# Side-chain changes in a minibinder against an archaeal cupin

The target is a cupin from a Thermoproteota archaeon.

Target sequence: MPKRLVEKPWGREFLIVDEPEYAAKILEMREGKPTSLHFHPLKKETLYVVSGRLRVETSERDYELSPGDEVTIEPGTEHRIVPLEDSQVLEVSTQPKDDTVRVSDPYRRAKVEKVA

Starting binder sequence: MEEYRITIYELPFFVELENGVKIAVFEADGELYVWIRDKEGRQEVYRIEYDPSEKSVRVVVEFEGRKFVLDLIFQ

Computed backbone of the complex, before any changes:
Amino acid sequence: MPKRLVEKPWGREFLIVDEPEYAAKILEMREGKPTSLHFHPLKKETLYVVSGRLRVETSERDYELSPGDEVTIEPGTEHRIVPLEDSQVLEVSTQPKDDTVRVSDPYRRAKVEKVA
Amino acid sequence: MEEYRITIYELPFFVELENGVKIAVFEADGELYVWIRDKEGRQEVYRIEYDPSEKSVRVVVEFEGRKFVLDLIFQ
Repeated sequence: MPKRLVEKPWGREFLIVDEPEYAAKILEMREGKPTSLHFHPLKKETLYVVSGRLRVETSERDYELSPGDEVTIEPGTEHRIVPLEDSQVLEVSTQPKDDTVRVSDPYRRAKVEKVA
Repeated sequence: MEEYRITIYELPFFVELENGVKIAVFEADGELYVWIRDKEGRQEVYRIEYDPSEKSVRVVVEFEGRKFVLDLIFQ
């Protein structure tokens, strides 16, 4: 059984393995409810489709995945997951796993200037 | 050398500069990190040691011939 359940706008995720070196989650993803565009500066992850069908959009190329297919997302790669049907996805990853950076989320209080 | 100064009030922080450089500042497992990537795909992650009782920390990073001064303001 999962160690932790997290509700998300696109569905829900179940943390099933949480070891110092690696982690695994089951993602239950709903048709037509994509994730945010985001990346992980440290985490390397592989997504394996157990059931359903999804498109994984990245800045470099898009992948269309059916059951039995997988994709590995390297650290720093911006991506969005688009479920084309209700899907169950196994995510395995390195640690740390909580390094999500969203590209389109507001950062409300930053001041940027070029000096030279 | 080009120099950029960025004042940051919330984490995680992300910005893409007009020259294509992307910068993120984030925490993972209780550690503070700076990530920088240029438009050619070269990237680095820097772990930042800081005193968490302080109200701010200044991080100075040189990456691919550019200098970045990041002032992190803890609320």

All structures and binding outcomes here are computational predictions, and none has been measured.

## The first strand and the central sheet

Against the target, the E3K candidate is predicted to perform on par with the starting design, which remains the baseline. On the binder's first strand, Lys3 keeps the backbone hydrogen bond and packing that Glu3 makes with target Val115, but loses the bond to Ala116. Backbone pairing may explain why the charge reversal is tolerated.

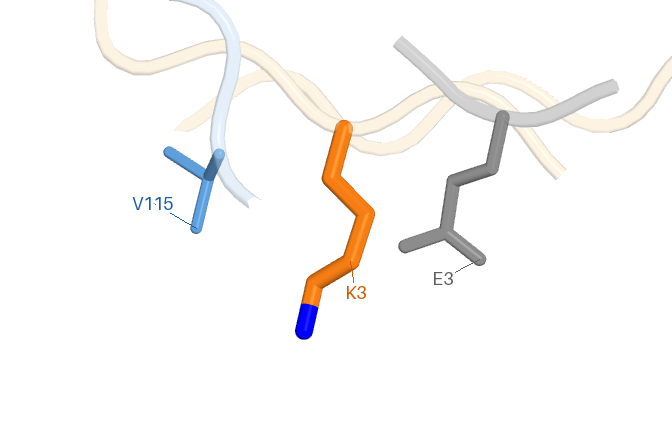
E3K near target Val115, with the old binder overlaid on the new pose, the old side chain gray, the new one orange and target residues blue. These views use one predicted model apiece and draw its polar contacts as dashes; the text goes by what most predictions agree on, which may be fewer bonds.

For E2G/R37K, the predicted call is no difference. Gly2 gives up a salt bridge to target Lys114, but binder Glu18 forms one instead, possibly compensating. On the fourth strand, Lys37 preserves the arginine's hydrogen bond to the backbone of target Gly76.

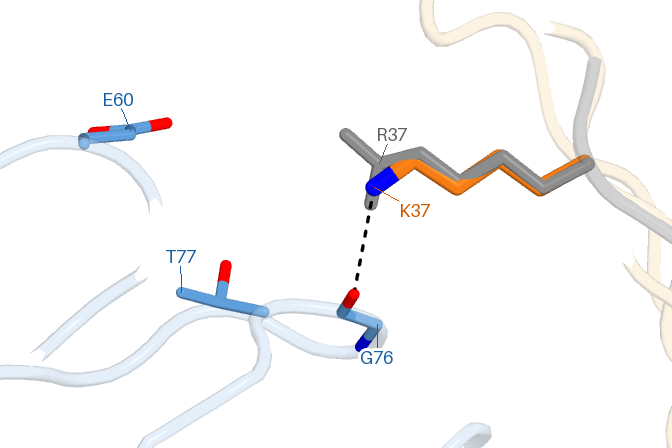
R37K with target Glu60, Gly76 and Thr77.

Following F14R, the complex shows impaired predicted binding. Phe14, on the second strand, rests against target Phe39, Val101 and Val103. Arginine retains only Val103, adding a hydrogen bond to its backbone. A charged group seems a poor substitute for a ring on this hydrophobic patch.

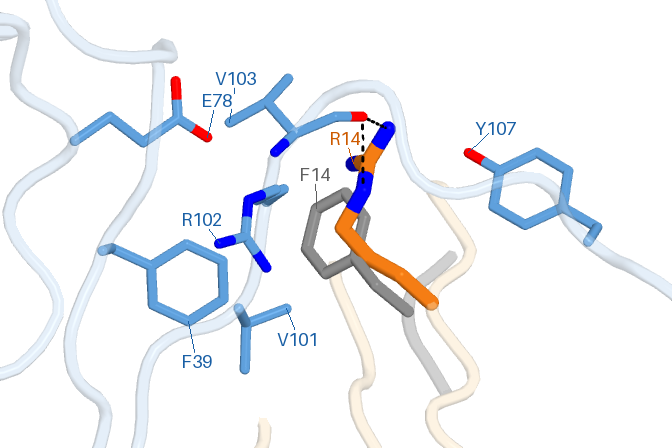
F14R with target Phe39, Val101, Val103 and nearby residues.

R5V/D29V, within the binding region, is predicted to disfavor binding. Val5 still pairs with the backbone of target Glu113 and touches Val115, while Val29, in a loop, still meets target Pro96. These unchanged contacts do not explain the decline.

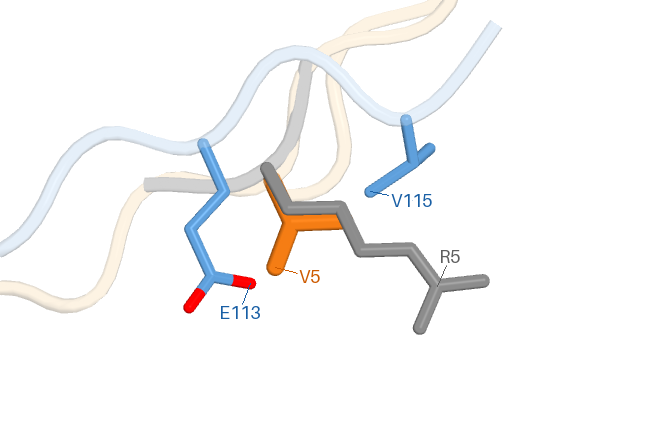
R5V with target Glu113 and Val115.

Introduced into this binder, E2D/A24T is a large setback for predicted binding. In the baseline, Glu2 pairs with target Lys114, and Ala24, on the third strand, sits against target Val101. The candidate has no reliably modelled pose, so neither new side chain can be assessed.

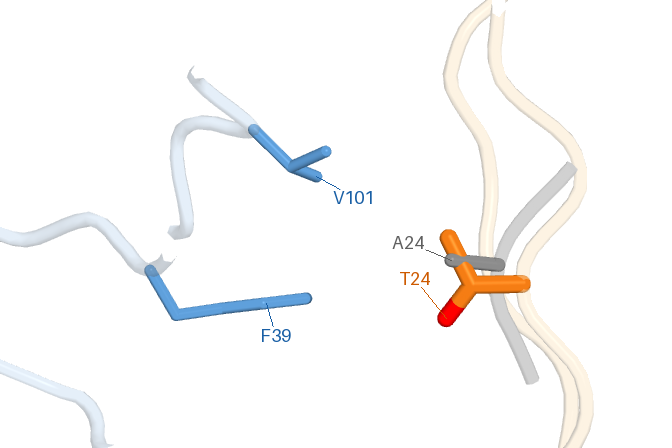
A24T with target Phe39 and Val101.

The A24S candidate is predicted to perform worse than the baseline. Where alanine contacts target Val101, serine only grazes Val101 and Phe39. A hydroxyl probably suits this nonpolar site poorly, which could also apply to the preceding threonine.

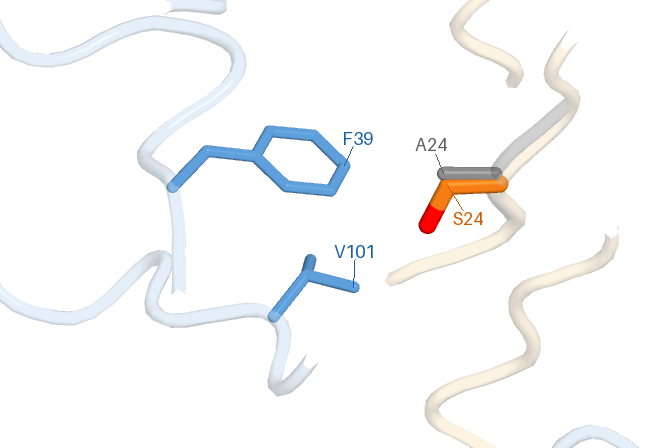
A24S with target Phe39 and Val101.

For F26I/A28K, the computed call is worse. Phe26, on the third strand, spans target Pro41, Leu42, Asp99 and Val101, which isoleucine scarcely reaches. Lys28 exchanges alanine's contact with target Pro96 for a salt bridge and a hydrogen bond to Asp98. These polar gains apparently do not repay the lost packing, although the changes are not tested separately.

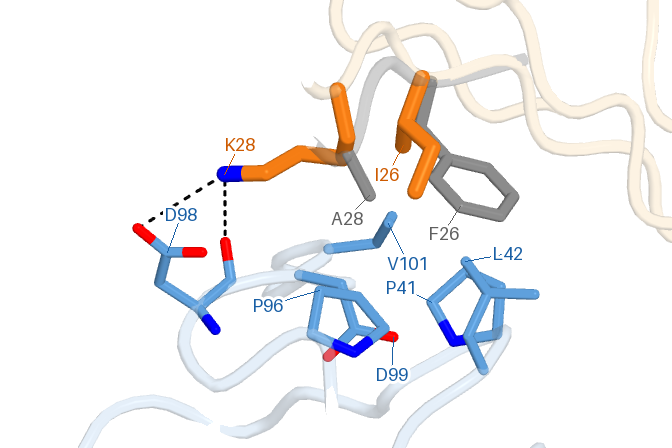
F26I/A28K with target Pro41, Leu42, Pro96, Asp98, Asp99 and Val101.

Following E3Q, predicted binding is essentially unchanged. Gln3 keeps the backbone bonds to target Val115 and Ala116 and now packs against both, while binder Glu2 loses target Lys114. Charge at position 3 appears to matter little in this background.

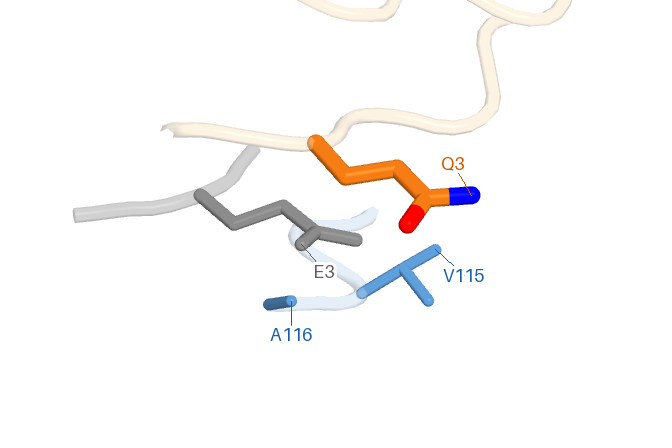
E3Q with target Val115 and Ala116.

## The fourth strand and its surroundings

I8V/W35F is predicted to favor binding to the target. Ile8, on the first strand, only brushes target Arg109, and Val8 has no persistent contact. Phe35 retains tryptophan's contacts with target Phe39, Pro41 and Gly76. Binder Val45 gains target Pro41, while binder Asp29 and Arg37 lose contacts. The smaller ring may let the sheet settle closer, but neither change can be credited alone. Both are carried forward in the new baseline.

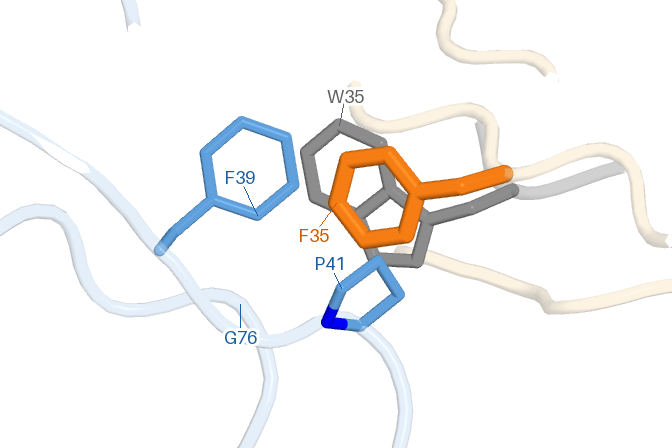
W35F with target Phe39, Pro41 and Gly76.

Added to this baseline, I6M/Q75E is a neutral change for predicted binding. Methionine lies against target Val112 as isoleucine does, suggesting that either hydrophobic side chain serves. Binder position 75 makes no lasting target contact before or after.

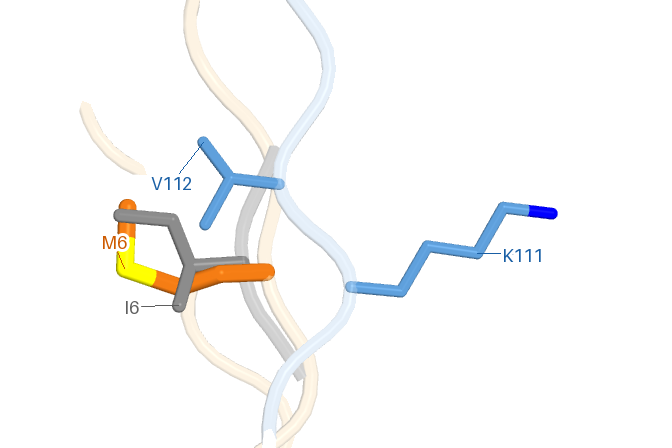
I6M with target Lys111 and Val112.

Against the target, L17K/V45F is predicted to perform far worse than the baseline. Leu17, on the second strand, normally touches target Val112, and Val45, on the fifth, touches target Pro41 and Leu42. No dependable pose emerges. A charge at the former site or extra bulk at the latter could be responsible.

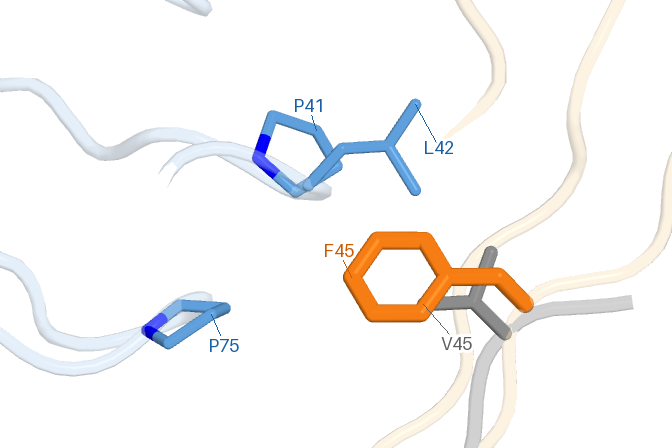
V45F with target Pro41, Leu42 and Pro75.

For E10M/F35L, the predicted call is far worse. In the loop after the first strand, Met10 gains packing and a backbone bond with target Arg109. Leu35, however, keeps Pro41 while losing target Phe39 and Gly76, and binder Phe14 loses target Val101 and Val103. The loss of the ring may loosen the hydrophobic center, though a contribution from Met10 cannot be excluded.

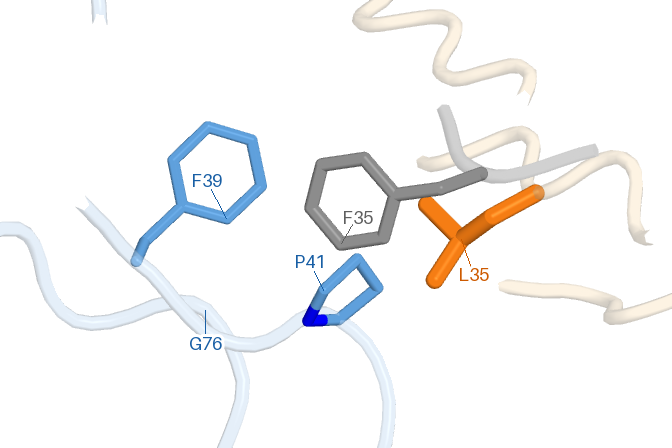
F35L with target Phe39, Pro41 and Gly76.

## The paired strand and the flanking loops

Following E3K, now made alongside I8V/W35F, the complex shows improved predicted binding. Lys3 keeps the backbone bond to target Val115 but not the glutamate's packing. Farther along, binder Tyr9 gains target Ala110, and binder Glu10 and Phe13 engage target Arg109, while binder Glu2 and Lys22 lose contacts. The benefit may be indirect, and since the same change is neutral in the starting design, it appears to depend on the background. E3K joins the baseline.

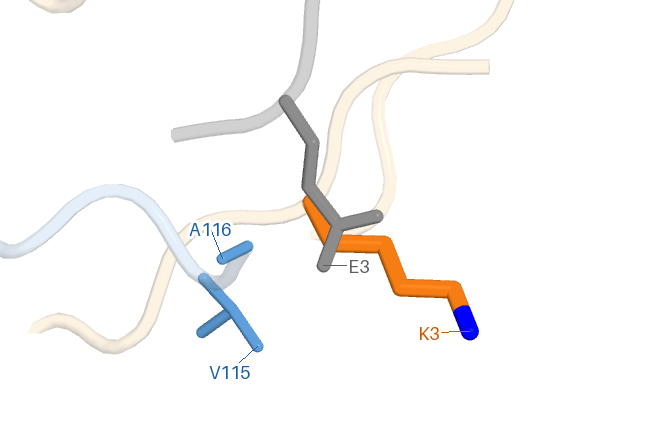
E3K with target Val115 and Ala116.

D29Q has a neutral predicted influence on binding. The longer glutamine packs against target Pro96, which aspartate only skims in this baseline. That loop contact seems to contribute little.

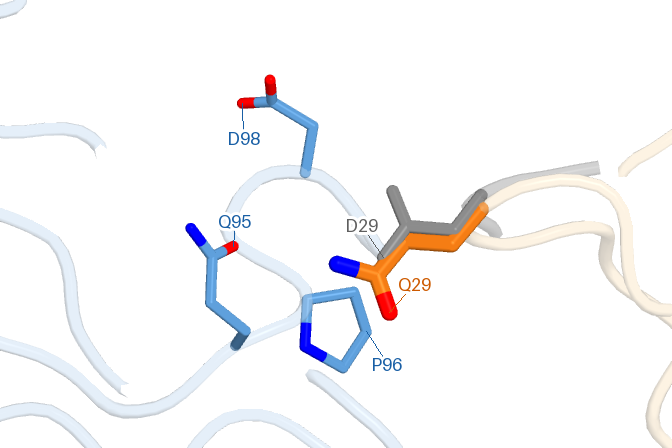
D29Q with target Gln95, Pro96 and Asp98.

Introduced into the first strand, T7Y leaves predicted binding about the same. Tyrosine preserves the backbone bond to target Lys111, lies across Lys111 and Glu113, and hydrogen-bonds to Glu113. Added contacts with such flexible, charged side chains may be worth little.

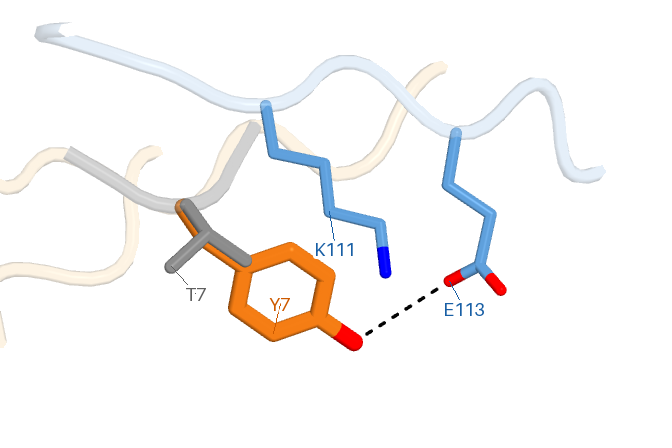
T7Y with target Lys111 and Glu113.

## The hydrophobic contacts and the adjoining loop

The F26H/A28S candidate is predicted to perform far worse than the baseline. His26 holds target Pro41 and Asp99 but loses Leu42 and Val101, and Ser28 no longer rests on target Pro96. Both changes add polarity where nonpolar side chains meet the target, a plausible cause that cannot be assigned to either alone.

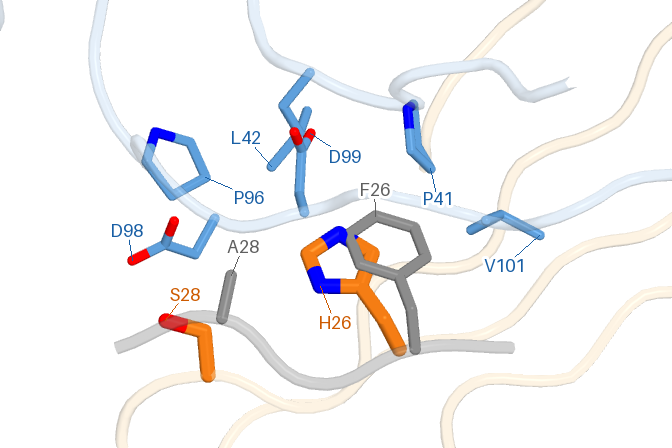
F26H/A28S with target Pro41, Leu42, Pro96, Asp98, Asp99 and Val101.

For I6K, the computed call is worse. Lysine still touches target Val112, but binder Thr7 and Tyr9 lose their backbone bonds to target Lys111 and Arg109. Given the tolerance for methionine, the likely problem is a charge at a hydrophobic site, which may disturb the strand pairing.

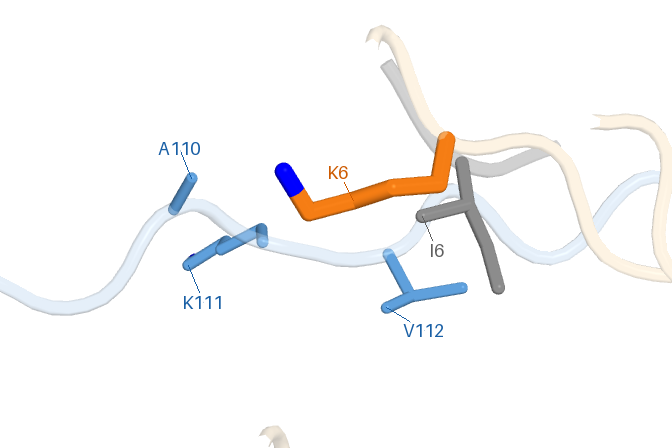
I6K with target Ala110, Lys111 and Val112.

Following E10D/P12E, predicted binding is severely impaired. Asp10 keeps its contacts with target Arg109 and adds a salt bridge. Glu12 loses proline's backbone hydrogen bond to Arg109, and binder Phe14 loses target Val103. Proline's rigidity may help position this loop and the ring that follows it, although the effect of Asp10 is not separated.

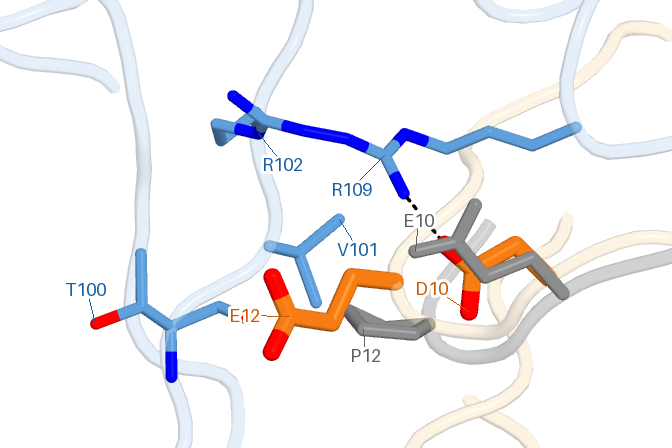
E10D/P12E with target Thr100, Val101, Arg102 and Arg109.

L17V/Y33M is predicted to disfavor binding to the target. In this baseline, position 17 has only marginal contact with target Val112, whether leucine or valine. On the fourth strand, Met33 largely loses the tyrosine's packing against target Leu42. That loss is the more visible explanation, but Val17 could also affect the binder's own fold.

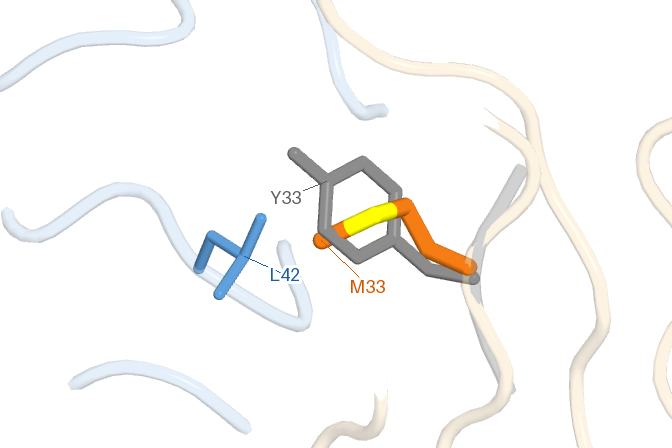
Y33M with target Leu42.

## What the predictions favor for this target

The best design overall carries E3K/I8V/W35F. It is predicted to bind far better than the starting design, and its interface is modelled with confidence.

Final binder sequence: MEKYRITVYELPFFVELENGVKIAVFEADGELYVFIRDKEGRQEVYRIEYDPSEKSVRVVVEFEGRKFVLDLIFQ

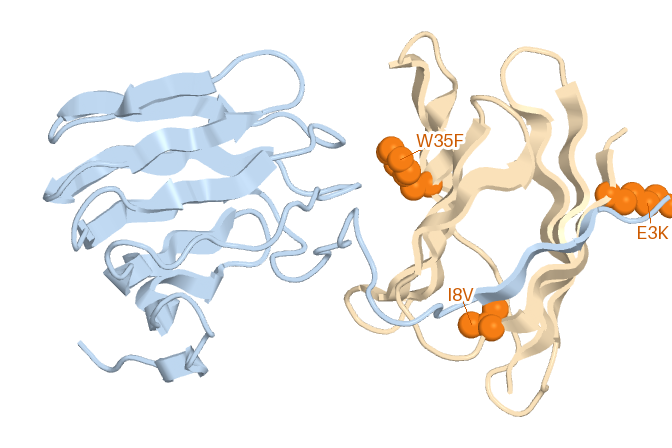
The final complex, with the target pale blue, the binder pale orange and side chains that differ from the start shown as orange spheres.

The predictions favor a binder strand that pairs with the target's C-terminal segment, with binder positions 3, 5, 7, 9 and 10 making backbone bonds to target Val115, Glu113, Lys111 and Arg109. Positions 3 and 7 accept varied side chains, with lysine preferred at 3 in the I8V/W35F background. Position 6 calls for a hydrophobic residue, such as isoleucine or methionine, against target Val112.

Beside that strand, the models favor a nonpolar face over target Phe39, Pro41, Leu42 and Val101. Binder Phe14, Phe26, Tyr33 and Phe35 supply aromatic rings, Ala24 provides a small nonpolar contact, and Ala28 and Val45 fill in at the edges. The evidence is most direct at positions 6, 14 and 24, which are changed singly. Support for the others, and for retaining Pro12, comes from paired changes.

The predictions argue against placing charges or hydroxyls at these nonpolar contacts, replacing the rings with nonaromatic or more polar side chains, and trading packing for a salt bridge. Extra peripheral contacts, such as those at binder positions 7 and 29, bring no clear predicted gain.